A phenylalanine on a helix of the target, a DUF4304 domain-containing protein, offers an aromatic surface in a site otherwise rich in positive charge. What should a 70-residue minibinder set against it?

Target: MPLNGLFDNFVTAVGDQLAGYGFERGEDGPVFRLFSPEGDALIIEVQISDHSSRSEKVFYINVALVLAPKWAWDRQRTGRPDSELPRHHNGMWRRRLGSSGLWGDDQWRIADDGTAAEVSDRVRRHLEAIVPQLLPLLDRAVVLDGTPDILGPGGWLLRAWLLAEQGPTRELKHLLFAERPAHTHNSVPVRTVWNYANSRAAAEVSRRRYDGDGPSRN

Starting binder: SKEEREALAAYKKAQKLRKKLKKYGEAPEEDMEVLRKIIKNSNEAVSDLAAEVYLEMLDGNEAAKARKKR

The predicted pose of the binder on its target:
Amino acid sequence: MPLNGLFDNFVTAVGDQLAGYGFERGEDGPVFRLFSPEGDALIIEVQISDHSSRSEKVFYINVALVLAPKWAWDRQRTGRPDSELPRHHNGMWRRRLGSSGLWGDDQWRIADDGTAAEVSDRVRRHLEAIVPQLLPLLDRAVVLDGTPDILGPGGWLLRAWLLAEQGPTRELKHLLFAERPAHTHNSVPVRTVWNYANSRAAAEVSRRRYDGDGPSRN
Amino acid sequence: SKEEREALAAYKKAQKLRKKLKKYGEAPEEDMEVLRKIIKNSNEAVSDLAAEVYLEMLDGNEAAKARKKR
């Protein structure tokens, strides 16, 4: 079978497996997305490497969690349309499935029928191992209540973005400033989520003044 | 009242630490710990002030680290 056909069959097999969990393949490539009702997204994306040639397809398998508030903030800040769908690089949590281990940056290769069969089987097993652990991340209560181990040490920032939707509340302030130990030395992610929280508060004040100029049922 | 005196003291402490930060360009961990306690224990207005000073300390400490790396 030609190399491109082997790769296309692999991508189709990944898509068929992920469809069982509710993922949908995008029209923009081998990108598979599962959305929560709030618009948070799990993304699995096959990214072709520049190391590909006429004799082999070389690629990464990217896994990401996109939080709707962060994606909305990023779109607004960069002037992107509200309808734009997220890609893996828009995720706050990003990992790669490794060809040597479950997680890793090492690339996958398909060059012939043998490697295509081996890669398809190994990727199928990787997805069986991880997707059930990823699905709960689309429930915000799961992220808020205890920061699942799979998110790692960066999980506090995902919690912060979820809390920030309610503005600069006492709970958010405690997470960002009072409960955070010395490892919060990098100000940029803290400042960004704090700015977002304050922008939510400013928008809420403006909305109330507009709606409340007279008591109206609108 | 006792609550009003405590709030004023916390406000003044946060402002004092802000001035110290402006003078030295960075803040030690003990100053950041003081602000964390104010954020946790004070009323909303004083807590918000302390949070802004804490962010200024983070910014200053990052800038100081960059200068030393030069």

Every structure and outcome here is computed, and none has been checked by experiment.

That phenylalanine is Phe177, and the binder's second and third helices meet over it. Each step makes one or more swaps in the template, the best binder so far.

## Step 1: E62D

Binder Glu62, on helix 3, rests against target Asn186. Would E62D be a step backward for this binder?

Result: No, the prediction is more like standing still, and the template stays. Asp62 hydrogen-bonds to the backbone and side chain of target Ser187, apparently an even trade.

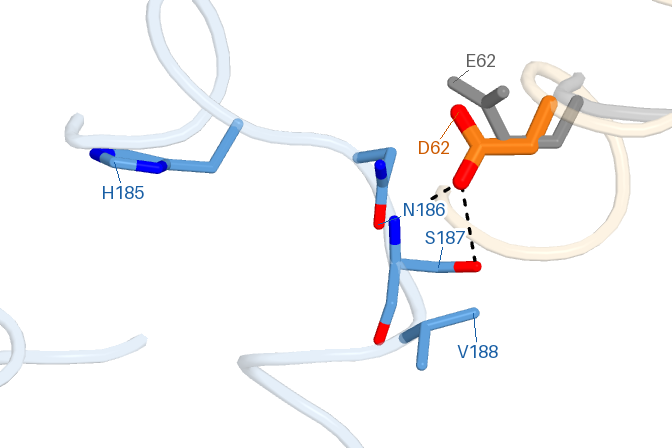
E62D beside target Asn186 and Ser187, with the old side chain gray, the new one orange and target residues blue. In every panel, a dashed line is a polar contact in that particular model; a bond that most other predictions lack is treated as absent in the text.

## Step 2: E56A

Binder Glu56, on helix 3, only grazes target Arg191. How, does E56A change binding?

Result: It leaves predicted binding about as is, and is not kept. The variant cannot be placed reliably, but the tie suggests that Glu56 contributes little.

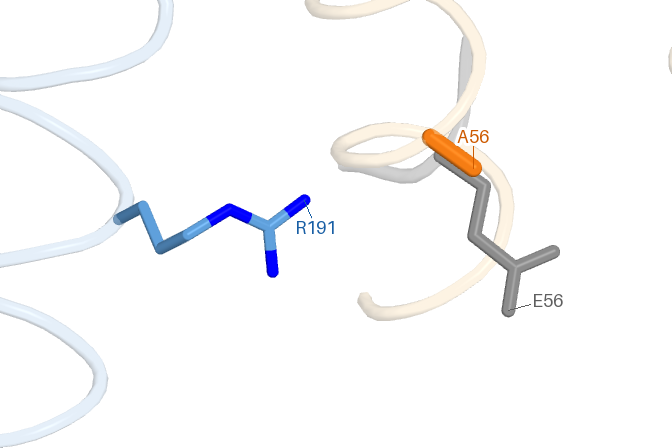
E56A near target Arg191.

## Step 3: E29Q and E62Y

Binder Glu29, on helix 2, brushes target Ala182, while Glu62 lies against Asn186. What happens to binding when the binder carries E29Q and E62Y?

Result: Modelled binding probably stays level, so neither swap is adopted. Gln29 finds no lasting partner, Tyr62 leans on target His185, and binder Lys40 reaches His174. Position 62 seems to have room for a ring without profiting from it.

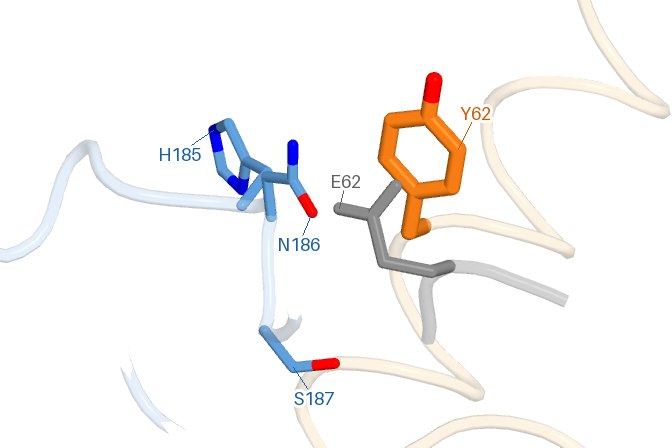
E62Y with target His185, Asn186 and Ser187.

## Step 4: E29R

E29R reverses the charge of the binder glutamate that skims target Ala182. Does it impair binding?

Result: No; predicted binding is left intact, and the template is unchanged. The variant's placement is uncertain, though a position so marginal plausibly cares little about charge.

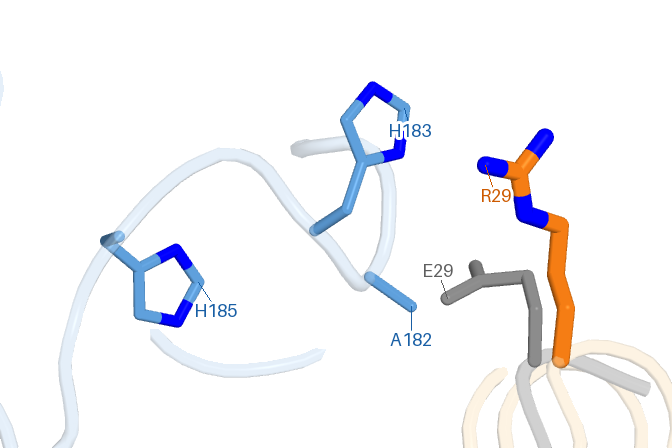
E29R near target Ala182, His183 and His185.

## Step 5: I39W and D59K

Binder Ile39, on helix 2, presses against target Lys173 and Phe177. Asp59, on helix 3, hydrogen-bonds to target Ser187 and forms a salt bridge with Arg191. After I39W and D59K, how well does this binder bind?

Result: Probably less well than before, by the computation, and both are dropped. No dependable bound structure emerges. Tryptophan may crowd Phe177, or lysine may repel Arg191; the paired swaps cannot tell us which.

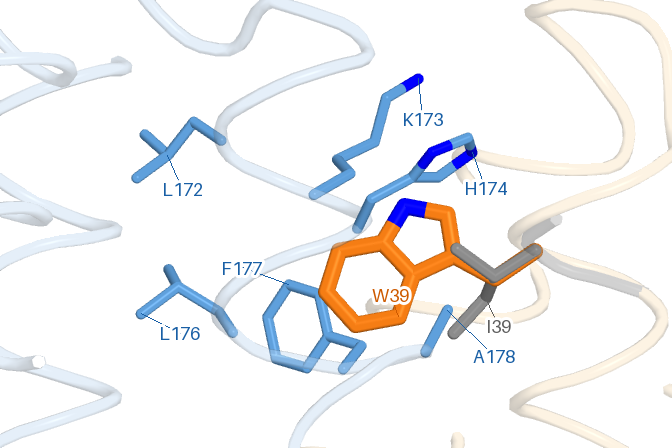
I39W, overlaid on the template's pose, among target Lys173, Phe177 and Ala178.

## Step 6: I39V

I39V takes one carbon from binder Ile39, where it meets target Lys173 and Phe177. Does that leave affinity intact?

Result: No, predicted affinity actually increases greatly, and this variant becomes the template. Val39 keeps both partners and adds target Ala178, which binder Lys40 now touches too. Binder Asn41 replaces Ser42 in a backbone hydrogen bond to target Arg170, and binder Glu44 settles against that arginine. Meanwhile, binder Arg36 loses Phe177 and Leu55 loses Trp194. A smaller, still hydrophobic side chain seems to let helix 2 seat more snugly.

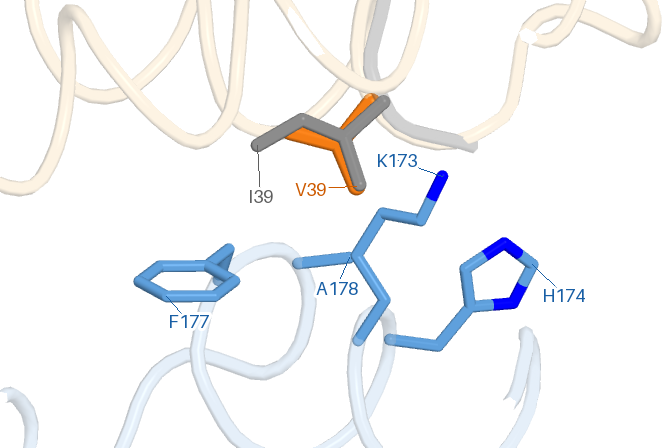
I39V with target Lys173, His174, Phe177 and Ala178.

## Step 7: E33Q and R36F

On binder helix 2, Glu33 has no consistent partner and Arg36 lies against target Ala178. Would E33Q with R36F be a step backward?

Result: Yes, predicted binding worsens sharply, and the template stands. There is no trustworthy pose to explain why. Perhaps a rigid ring fits badly where flexible arginine lay, but E33Q cannot be cleared.

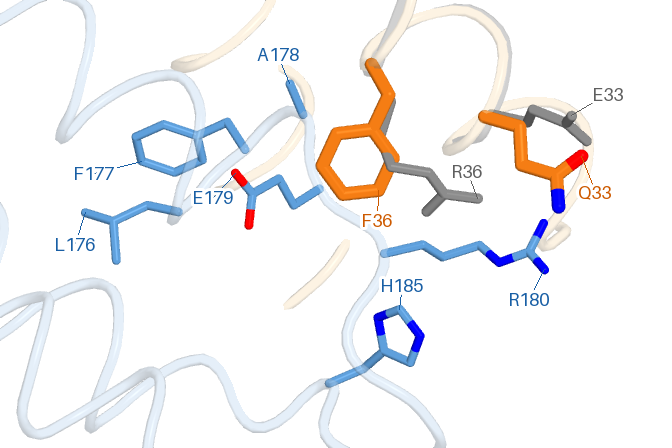
R36F and E33Q, overlaid on the template's pose, near target Phe177, Ala178 and Arg180.

## Step 8: R36K and D59P

Binder Arg36 touches target Ala178, and Asp59 engages Ser187 and Arg191. Briefly, how do R36K and D59P change binding?

Result: They severely erode computed binding and are discarded. Lys36 keeps Ala178 and hydrogen-bonds to the backbone of target Arg180. Pro59 holds Ser187 through its backbone, but the Arg191 salt bridge is gone. Binder Lys40 and Glu44 also lose contacts with target Arg170, and Glu62 comes off Asn186. Proline, uncharged and prone to distort helices, is the likelier cause, though it is not tested alone.

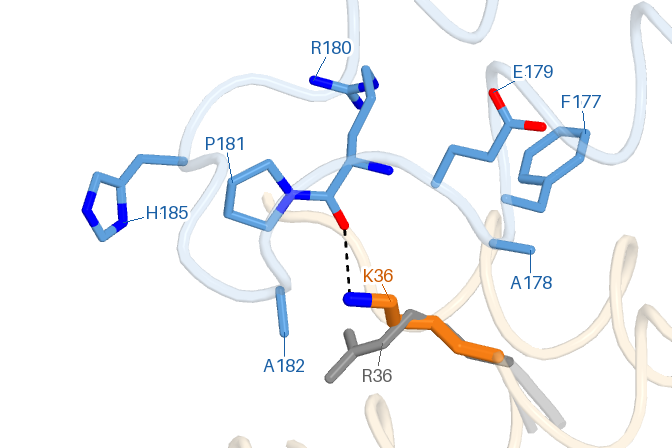
R36K beside target Phe177, Ala178 and Arg180.

## Step 9: V39S and L55N

Binder Val39 nestles against target Lys173, Phe177 and Ala178, while Leu55, on helix 3, covers Phe177, Val190 and Arg191. What happens to binding with V39S and L55N?

Result: Modelled binding probably deteriorates a great deal, so the template keeps valine and leucine. The variant has no well-defined pose. Both swaps put polar groups where hydrocarbon met Phe177, which likely removes much of the reward for burying that ring.

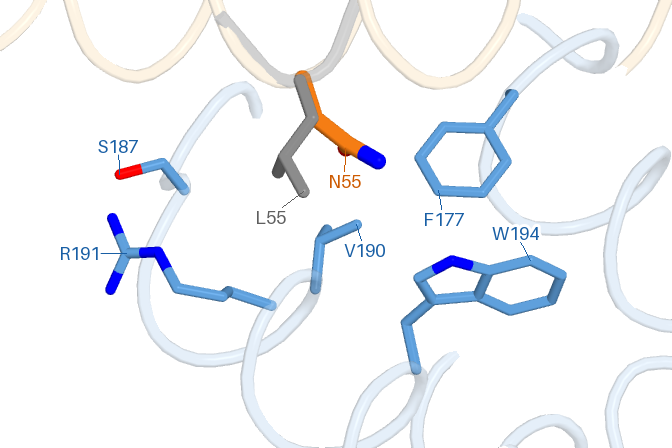
L55N, overlaid on the template's pose, with target Phe177, Val190, Arg191 and Trp194.

## Step 10: L58E and E62N

On binder helix 3, Leu58 rests on target His185 and Ser187. In this template, Glu62 touches Asn186 and hydrogen-bonds to Ser187. Do L58E and E62N impair binding?

Result: Yes, predicted binding is badly impaired, and neither is kept. Glu58 trades the leucine's contacts for a salt bridge with target Arg180, and Asn62 hardly reaches His185 and Ser187. Binder Val39 loses Ala178, and Glu44 loses Arg170. A new charge pair apparently cannot repay the lost packing and hydrogen bonds.

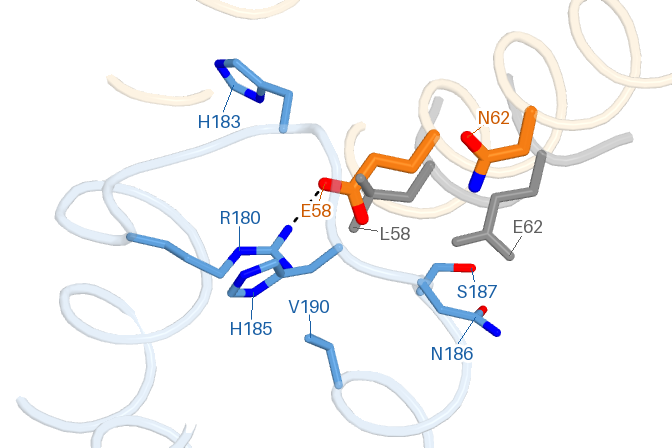
L58E and E62N with target Arg180, His185, Asn186 and Ser187.

## Step 11: D59E

Binder Asp59 pairs with target Arg191 and hydrogen-bonds to Ser187. After D59E lengthens this acid, how well does the binder bind?

Result: It is expected to bind about as well as before, so the template stays. Glu59 keeps the salt bridge but gives up the hydrogen bond. Binder Ala51 and Leu55 gain target Trp194, while Val39 loses Ala178 and Leu58 loses Ser187. Gains and losses seem to cancel.

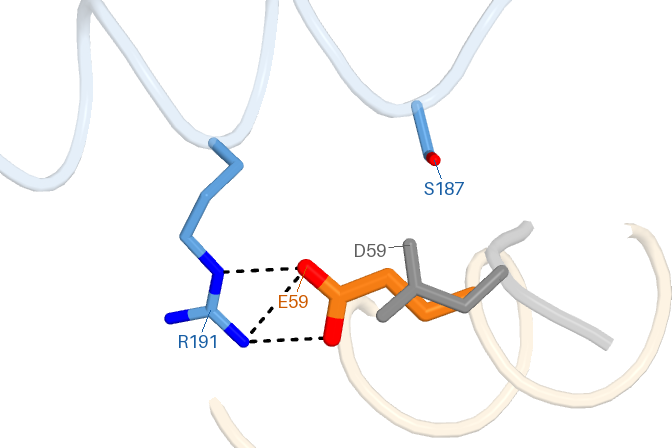
D59E with target Ser187 and Arg191.

## Step 12: E29S and L58I

Binder Glu29 now has no stable contact, whereas Leu58 sits against target His185 and Ser187. Do E29S and L58I leave affinity intact?

Result: No, predicted affinity drops steeply, and both are set aside. No reliable structure shows why. Since position 29 tolerates other swaps in the starting binder, suspicion falls on isoleucine, whose branch near the backbone may fit this spot poorly.

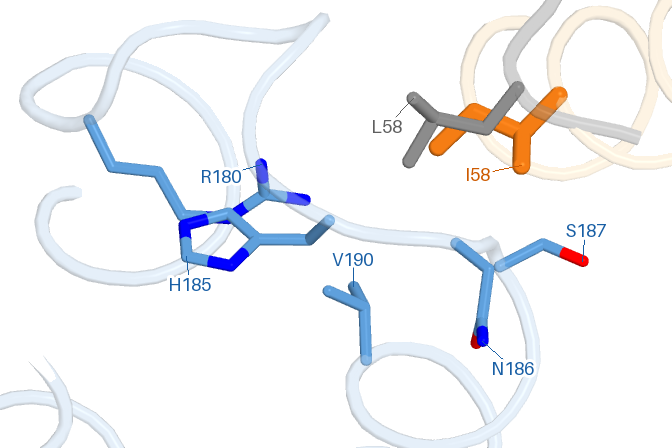
L58I near target His185, Ser187 and Val190.

## Step 13: S47Q

Binder Ser47, early in helix 3, hydrogen-bonds to target Lys173. Would S47Q be a step backward?

Result: Yes, computed binding becomes far worse, and serine stays. Gln47 lies against Lys173 without the hydrogen bond. Binder Val39 loses that lysine, and Lys40 and Glu44 lose contacts with target Arg170. The longer side chain probably wedges this end of the interface apart.

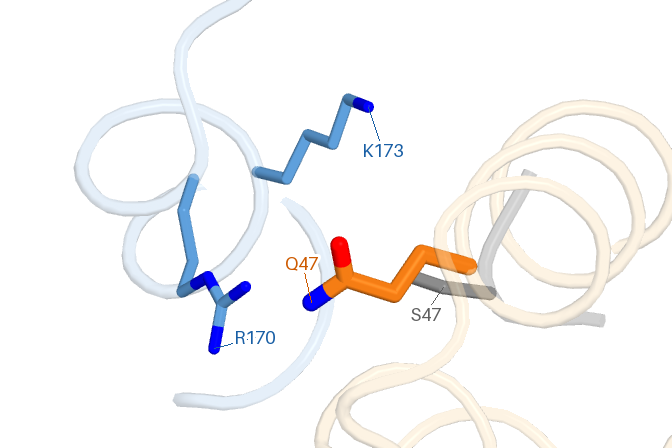
S47Q with target Arg170 and Lys173.

## Step 14: D59E and E62D

Binder Asp59 and Glu62 both hydrogen-bond to target Ser187; the former also pairs with Arg191, and the latter touches Asn186. In short, how do D59E and E62D change binding?

Result: They boost predicted binding, and both enter the template. Glu59 rests on Ser187 and keeps the salt bridge, Asp62 retains Asn186 and the Ser187 hydrogen bonds, and binder Leu55 regains target Trp194. Each swap alone gives a tie, so the longer and shorter acids may complement each other. However, E62D alone is tried only before I39V, which leaves that open.

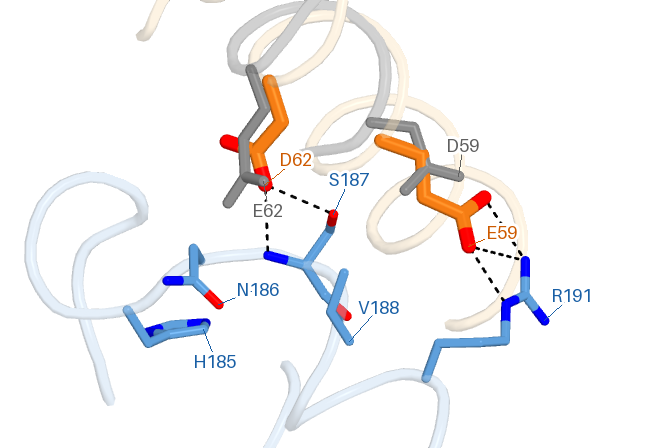
D59E and E62D with target Asn186, Ser187 and Arg191.

## Step 15: N41Y and L55E

Binder Asn41, in a loop, hydrogen-bonds through its backbone to target Arg170. Leu55 fits among target Phe177, Val190, Arg191 and Trp194. What happens to binding with N41Y and L55E?

Result: Modelled binding probably deteriorates drastically, and the template is retained. The variant cannot be placed with any certainty. Burying a charge in this greasy patch is likely costly even beside Arg191, although tyrosine may also disturb the loop.

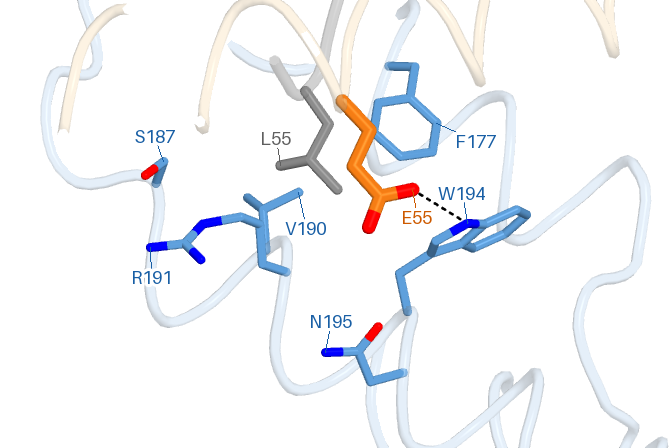
L55E, overlaid on the template's pose, among target Phe177, Val190, Arg191 and Trp194.

## What does this target want?

The best design carries I39V, D59E and E62D, and is predicted to bind far better than the start.

Final binder: SKEEREALAAYKKAQKLRKKLKKYGEAPEEDMEVLRKIVKNSNEAVSDLAAEVYLEMLEGNDAAKARKKR

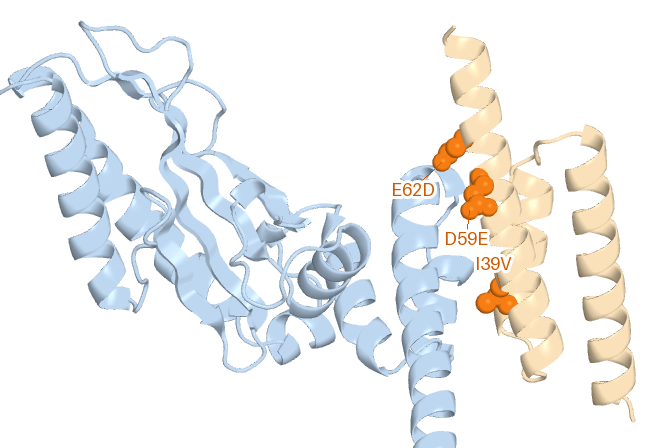
The final complex, with the target pale blue, the binder pale orange and the side chains changed by I39V, D59E and E62D as orange spheres.

The predictions favor a close-fitting hydrophobic center, with binder Val39, Ala51, Tyr54 and Leu55 around target Phe177, and Leu58 against His185. Size matters: at 39, valine does much better than isoleucine.

Around that center, they favor acids facing the target's positive charges: binder Glu44 with Arg170 and Lys173, Asp48 with Lys173, and Glu52 and Glu59 with Arg191. A small serine at 47 suits target Lys173, and aspartate at 62, alongside Glu59, suits Ser187. Binder positions 29 and 56 appear more forgiving.

They disfavor glutamine at 47. Judging only from paired swaps, they also caution against bulky or polar residues at 39, polar or charged ones at 55, glutamate or isoleucine at 58, lysine or proline at 59, and phenylalanine at 36.